Shaping a minibinder against a DUF5666 domain

The starting design was an 89-residue minibinder, an opening loop followed by two helices that lay across strands and loops of a DUF5666 domain-containing protein from Alphaproteobacteria.

Target: MIELSASDLPASVTPAFVDVGGTVRGATNAVGVRIDRPGGHYRAAISIGIGTAAQRSALIADLVRGKQEGLRTAYPLQGVDQSGSGSPVVDGADQAGRVLSLRGLTPGYDLAKGFWMSIEDATGQHYLHNVFAGGIVAGDGTVTITLGEHLRVPFADGATVHLDQPMIEGDIAGNEQNWQLSRGNRVTGIQFTIEEMA

Starting binder: HSPNLPPEEYENAADAEFWNKYWDMQDEVQQKNEELLDKYKDKMEEAAEDEDDKEFEKIFKEYLKELKKIQKKFQKKYKKLRKDYKKAQ

Computed backbone of the complex, before any changes:
Amino acid sequence: MIELSASDLPASVTPAFVDVGGTVRGATNAVGVRIDRPGGHYRAAISIGIGTAAQRSALIADLVRGKQEGLRTAYPLQGVDQSGSGSPVVDGADQAGRVLSLRGLTPGYDLAKGFWMSIEDATGQHYLHNVFAGGIVAGDGTVTITLGEHLRVPFADGATVHLDQPMIEGDIAGNEQNWQLSRGNRVTGIQFTIEEMA
Amino acid sequence: HSPNLPPEEYENAADAEFWNKYWDMQDEVQQKNEELLDKYKDKMEEAAEDEDDKEFEKIFKEYLKELKKIQKKFQKKYKKLRKDYKKAQ
Repeated sequence: MIELSASDLPASVTPAFVDVGGTVRGATNAVGVRIDRPGGHYRAAISIGIGTAAQRSALIADLVRGKQEGLRTAYPLQGVDQSGSGSPVVDGADQAGRVLSLRGLTPGYDLAKGFWMSIEDATGQHYLHNVFAGGIVAGDGTVTITLGEHLRVPFADGATVHLDQPMIEGDIAGNEQNWQLSRGNRVTGIQFTIEEMA
Repeated sequence: HSPNLPPEEYENAADAEFWNKYWDMQDEVQQKNEELLDKYKDKMEEAAEDEDDKEFEKIFKEYLKELKKIQKKFQKKYKKLRKDYKKAQ
């Protein structure tokens, strides 16, 4: 897994949710009962702005290796300020569904609807989630939120959460021609698609 | 439902209004960021072909300044959207 360098360069993102879940029906056709399956994930088309020749060379090297080994990068927030969360972690092991309890946050932090976050599993793999319903962090540093999608795995108690700067991790997809430098090796548009591992 | 979120039914009209506007804003920001990159990409390529490092850095700083304006505008719209959602509750 290669972590993308030059994370201070401006970037834009077009996320897409890849729905791998289905509806499981029991022996009855009960109306209004849905069983959401885990396994839905994000694909992100990331466009990195123009950088110096050194910054672009570092990015290309990371993308070349990342194509072979997988890539982790900052998820672009496009100017939304998510800073000041404290040290968020998962509060309680083996949570499932879309409801997530967190601890270690700064009291009064507004974990807002529309925010993005990522969570690390026991192996250090990062999983991206969107905040469907947020909350104000309580005086004891806890909050319970609703995610836009099912929790990807049964995260451990104390699993690291990234709110100030979420991460997306996965395989590089798309057209490698977007990585080519112009003649003179000084200017390029760097665009790639990263898809979370299912 | 939005192509950028899981297929979920919104719980109420306020949620639906929030998410529809949120994704419209994201699409707008994405379009403006791409237009800005395209505008400065050609200038940067010309400076690189001329091997003019000073001109390259000048154009890059102008690009960053304009990008910050787009991001500040998005941040303000997002804050207003959150305020409007709270009022609708």

On the first helix, Trp19, Tyr22 and Trp23 covered the target's surface around Gly114 and Trp116. The second helix reached from the target's Ile50, past Gln78, to Lys113. All structures here were computed, and every effect on binding was judged from the modelled interface rather than measured.

The first variant made the substitution Glu34Met, at a first-helix position with no steady target contact. Predicted binding was essentially unchanged. Methionine found no partner either, and the starting sequence remained the working design.

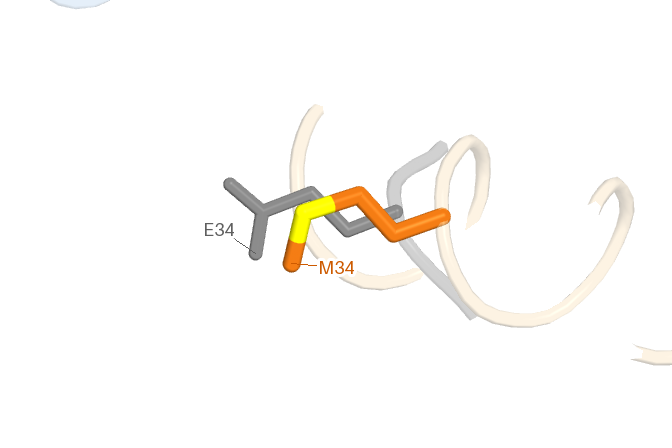
Glu34Met, with no target residue near enough to draw; close-ups show old side chains in gray, new ones in orange and target residues in blue. Throughout, dashed lines are the polar contacts of just the one model drawn; the text follows the consensus of the predictions, so the two can differ.

Next came Glu8Tyr with Met44Gly. Loop residue Glu8 had no lasting contact, while first-helix Met44 rested on the target's Ile50 and Val187. The pair ranked about level with the working design. Tyr8 hydrogen-bonded to the target's Asn130 and lay against Phe132 and Gly148, Gly44 only grazed Val187, and the binder shifted, all for no net gain.

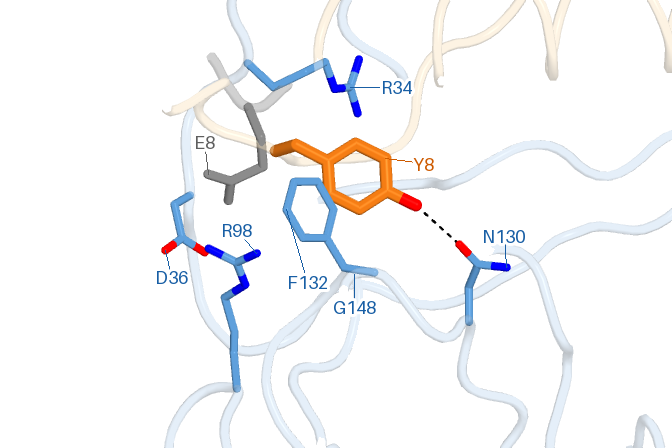
Glu8Tyr near the target's Asn130, Phe132 and Gly148.

Asn33Arg replaced a first-helix residue that touched the target's Ser12 and hydrogen-bonded to Gln78. Predicted binding was far weaker. No reliable pose emerged, perhaps because arginine was too long for this spot.

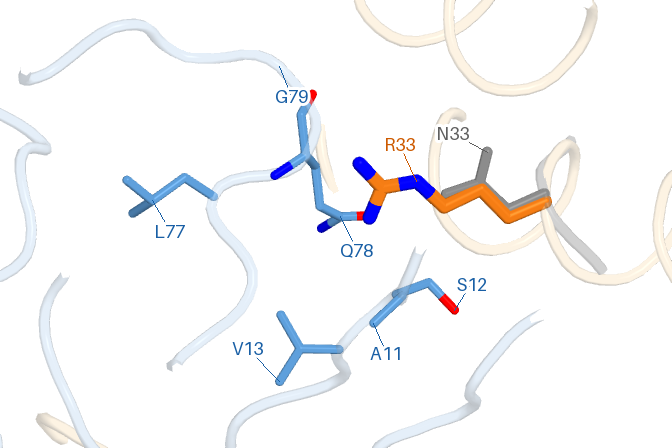
Asn33Arg, overlaid on the earlier pose, beside the target's Ser12 and Gln78.

Pro7Met and Val29His changed a loop residue with no steady contact and a first-helix valine lying against the target's Gln78. This variant underperformed in silico. Met7 stayed free, and His29 merely brushed the target's Gln78 and Gly79. The binder moved, costing Tyr22 its hydrogen bond to the target's Trp116 and Trp23 its contact with Pro15, which may explain the decline.

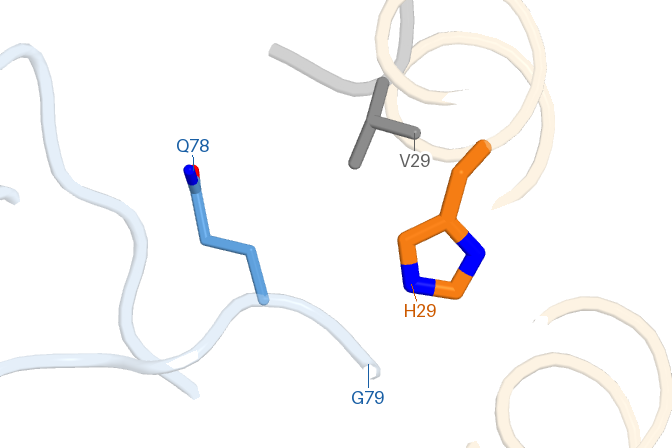
Val29His beside the target's Gln78 and Gly79.

Phe18Leu and Gln26Pro both altered the first helix, where Phe18 leaned on the target's Lys113 and Gln26 hydrogen-bonded to Gln78. Together they were predicted to diminish binding sharply, and no dependable pose was found. Proline disrupts helices and cannot make glutamine's hydrogen bond, though losing the aromatic ring could also have mattered.

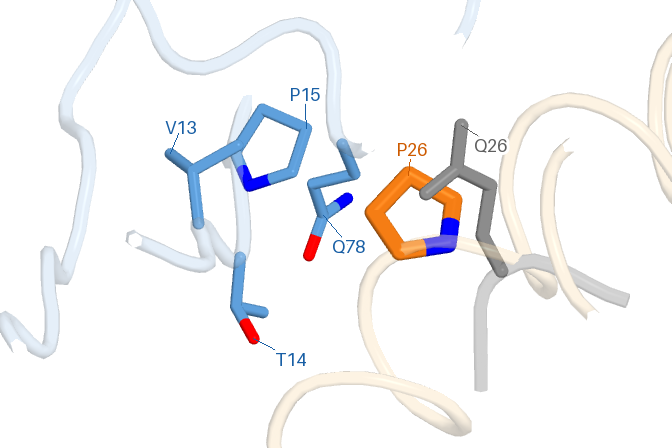
Gln26Pro near the target's Pro15 and Gln78.

Leu5Gly was then combined with Glu8Tyr, at two loop positions lacking steady contacts. The ranking hardly moved. Gly5 skimmed the target's Phe17 and Tyr8 met Phe132, suggesting that extra contacts from this loop counted for little.

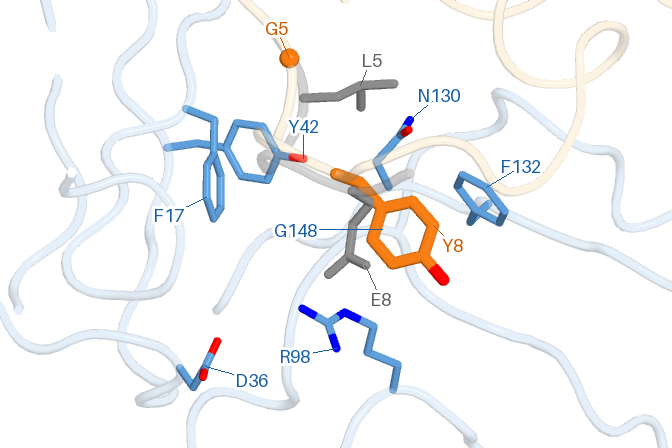
Leu5Gly and Glu8Tyr near the target's Phe17 and Phe132.

Trp19Phe and Phe60Tyr exchanged an aromatic residue on each helix. Trp19 covered the target's Lys113, Gly114, Val131 and Phe132, and Phe60 sat on Ile50 and Gly51. The variant ranked far lower, with no trustworthy pose. Either the smaller ring at 19 or the added hydroxyl at 60 might have been responsible.

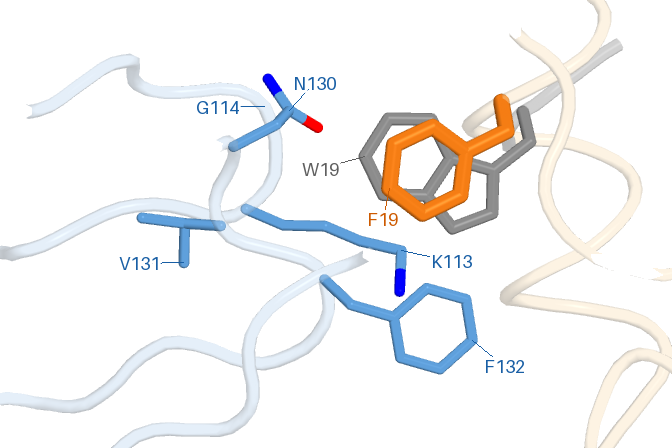
Trp19Phe among the target's Lys113, Gly114, Val131 and Phe132.

Met44Gly was tried alone, removing the side chain that lay on the target's Ile50 and Val187. Predicted binding was stronger, and this became the working design. Gly44 had no steady contact, but the binder's Phe56 now reached the target's Thr52. Less bulk may have let this end settle, although the contacts do not explain why the same substitution brought no gain alongside Glu8Tyr.

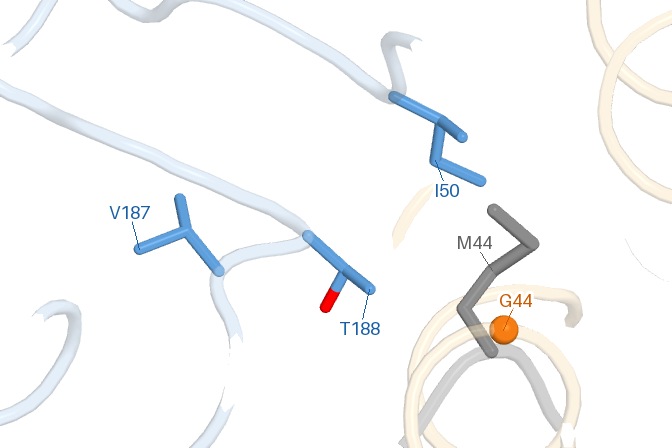
Met44Gly beside the target's Ile50, Val187 and Thr188.

On that background came Leu37Ile and Lys41Asn, both in the first helix. Leu37 contacted the target's Gly49 and Ile50, and Lys41 just reached Thr188. The pair performed much like the working design in silico. Ile37 kept only Gly49 while Asn41 settled against Thr188, possibly an even trade.

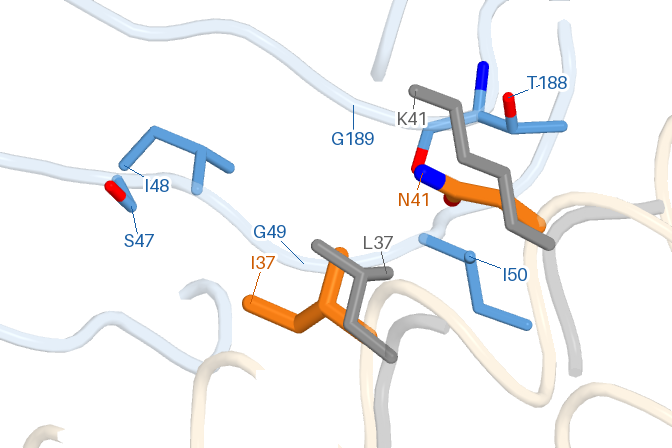
Leu37Ile and Lys41Asn near the target's Gly49, Ile50 and Thr188.

Trp19Phe returned, now with Ile59Leu. Trp19 lay over the target's Lys113, Gly114 and Phe132, whereas second-helix Ile59 had no steady contact. This variant was predicted to weaken binding greatly. Phe19 lost Gly114, Leu59 touched nothing consistently, and the binder shifted. Trp19Phe was never tested alone, but two steep drops suggested that this patch needed tryptophan's broader ring.

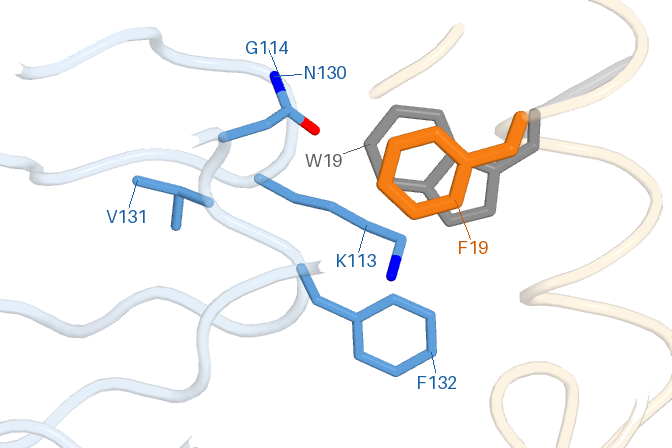
Trp19Phe near the target's Lys113, Gly114 and Phe132.

Leu5Val and Asn33Asp changed an unengaged loop residue and the asparagine resting on the target's Ser12. No appreciable change in binding was predicted. Val5 picked up the target's Phe132, and Asp33 kept Ser12, presumably because aspartate closely matches asparagine in size.

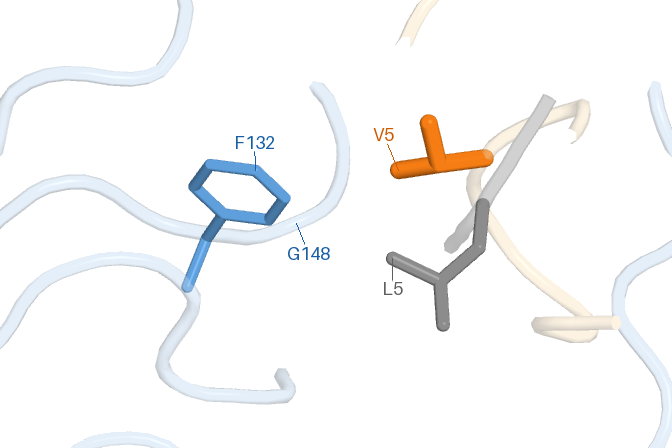
Leu5Val beside the target's Phe132 and Gly148.

Phe56Ser and Arg82Gln lay on the second helix. Phe56 covered the target's Ile50, Gly51 and Thr52, while Arg82 formed a salt bridge with Asp110 and touched Ala112. The combination ranked lower. Ser56 only grazed the target's loop around Arg186, and Gln82 hydrogen-bonded to the Lys113 backbone instead. Losing either the nonpolar cover or the charge pair could have been the cause.

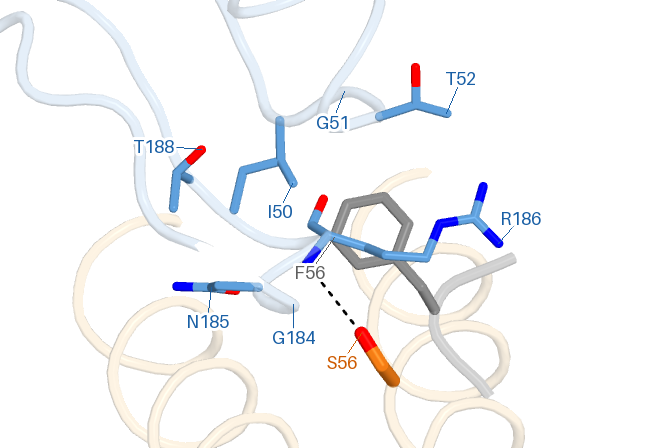
Phe56Ser near the target's Ile50, Gly51, Thr52 and Arg186.

Glu34Met was revisited, with Glu34 still lacking a steady partner. Predicted binding stayed about where it was. Met34 brushed the target's Ser47 and Gln191, probably too lightly to matter.

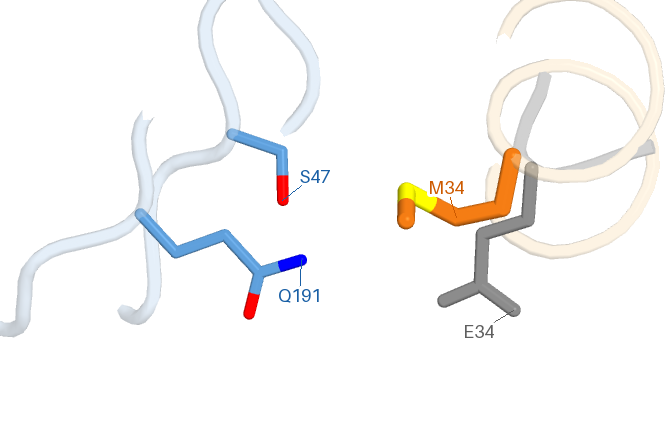
Glu34Met beside the target's Ser47 and Gln191.

Glu9Gly accompanied Tyr78Asp. Loop residue Glu9 had no stable contact in the working design, while second-helix Tyr78 rested on the target's Val80 and Phe115 and hydrogen-bonded to the Lys113 backbone. These substitutions were predicted to diminish binding. The pose shifted, Gly9 made only glancing contacts, and Asp78 retained just Val80. A short, charged side chain was probably a poor match for that nonpolar patch.

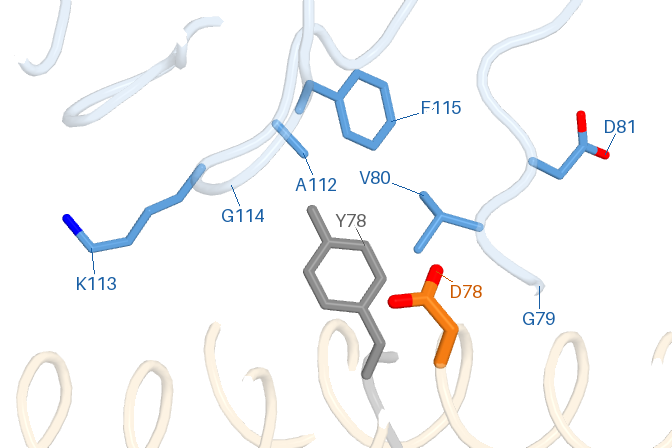
Tyr78Asp among the target's Val80, Lys113 and Phe115.

Asn33Glu was paired with Tyr63Phe. Asn33 touched the target's Ser12, and second-helix Tyr63 lay on Gly49 and Ile50. The variant underperformed in silico. Glu33 kept Ser12, but Phe63 lost Ile50, as did the binder's Leu37. The longer side chain at 33 or the missing hydroxyl at 63 may have loosened the fit.

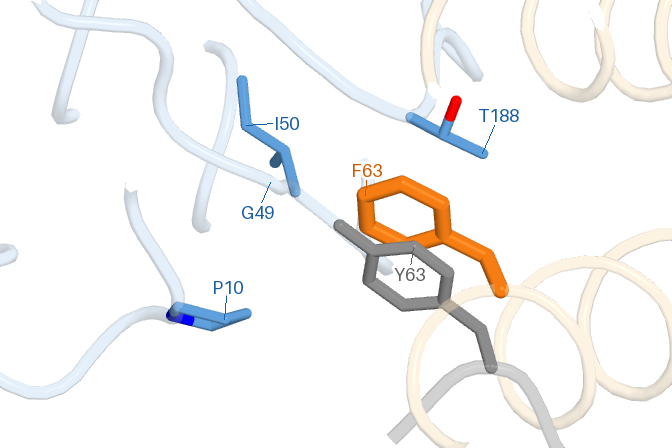
Tyr63Phe beside the target's Gly49 and Ile50.

Asn33Arg was then tested on this working design, again replacing the residue against the target's Ser12. It ranked much lower. Arg33 still touched Ser12, yet the binder's Asp15, Phe56 and Tyr63 lost contacts with the target's Phe132, Thr52 and Gly49, respectively. With aspartate tolerated and glutamate part of a lower-ranked pair, the likely lesson was that long side chains here disturbed the wider interface.

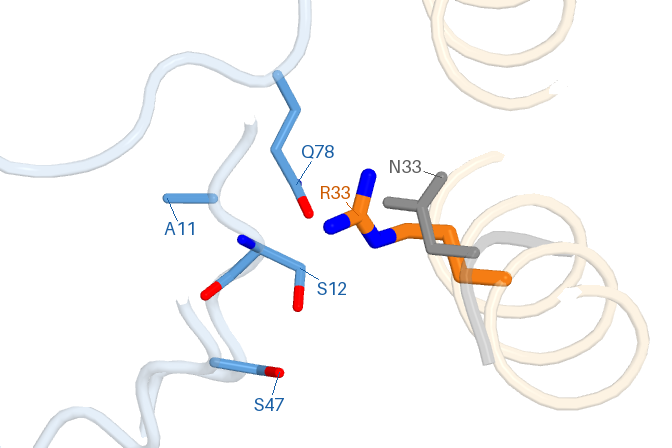
Asn33Arg near the target's Ser12 and Gln78.

Phe60Met and Phe74Gly removed aromatic rings from the second helix, where Phe60 contacted the target's Ile50 and Gly51, and Phe74 met Gln78 and Val80. The pair was predicted to boost binding and became the working design. Met60 kept Ile50, while Gly74 just skimmed Gly79. As the binder shifted, its Gln26 gained a hydrogen bond to the target's Gln78 backbone and Glu34 gained one to Ser12. Reduced bulk may have allowed this seating, but neither substitution could be credited separately.

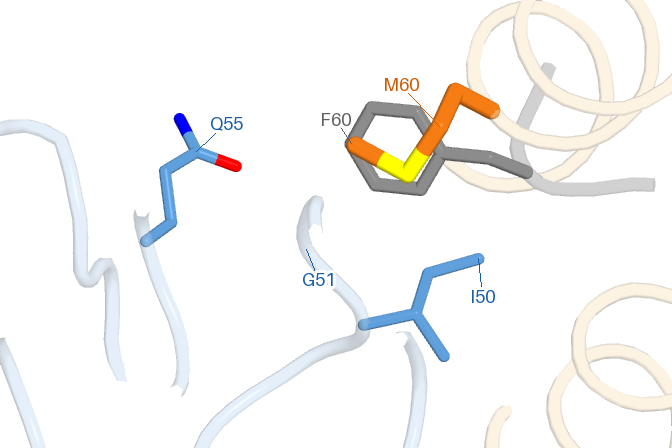
Phe60Met beside the target's Ile50 and Gly51.

That design, carrying Met44Gly, Phe60Met and Phe74Gly, was the best overall. It ranked far higher than the start, with a confidently predicted interface.

Final binder: HSPNLPPEEYENAADAEFWNKYWDMQDEVQQKNEELLDKYKDKGEEAAEDEDDKEFEKIMKEYLKELKKIQKKGQKKYKKLRKDYKKAQ

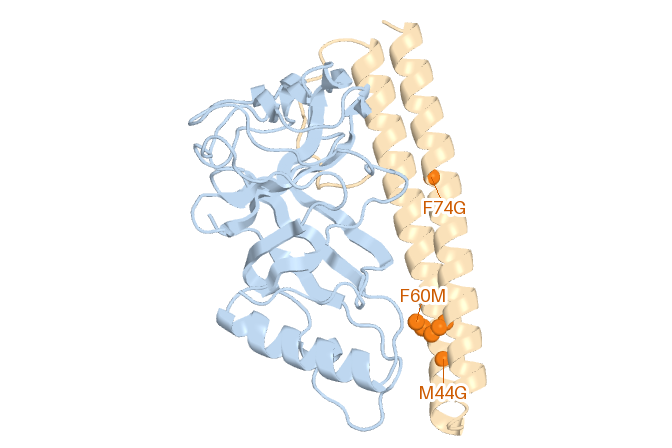
The final complex, with the target pale blue, the binder pale orange and side chains that differ from the start as orange spheres.

The predictions favored broad aromatic side chains on the target's stretch from Lys113 to Trp116, supplied by the binder's Trp19 and Tyr78 and flanked by Phe18, Tyr22 and Trp23. Beside them, Asp15 and Arg82 paired with the target's Lys113 and Asp110. The binder's Gln26 and Gln71 offered hydrogen bonds to the loop around the target's Gln78, while Leu37, Phe56, Met60 and Tyr63 gave nonpolar cover around the target's Ile50 and Thr52.

Elsewhere on the binder, the predictions favored less bulk: a short polar residue at 33, glycine at 44, and methionine at 60 together with glycine at 74. Extra contacts from the opening loop brought no evident gain. They argued most directly against arginine at 33 and, from paired substitutions only, against proline at 26, histidine at 29, smaller side chains at 19, 56 or 78, and giving up the charge at 82.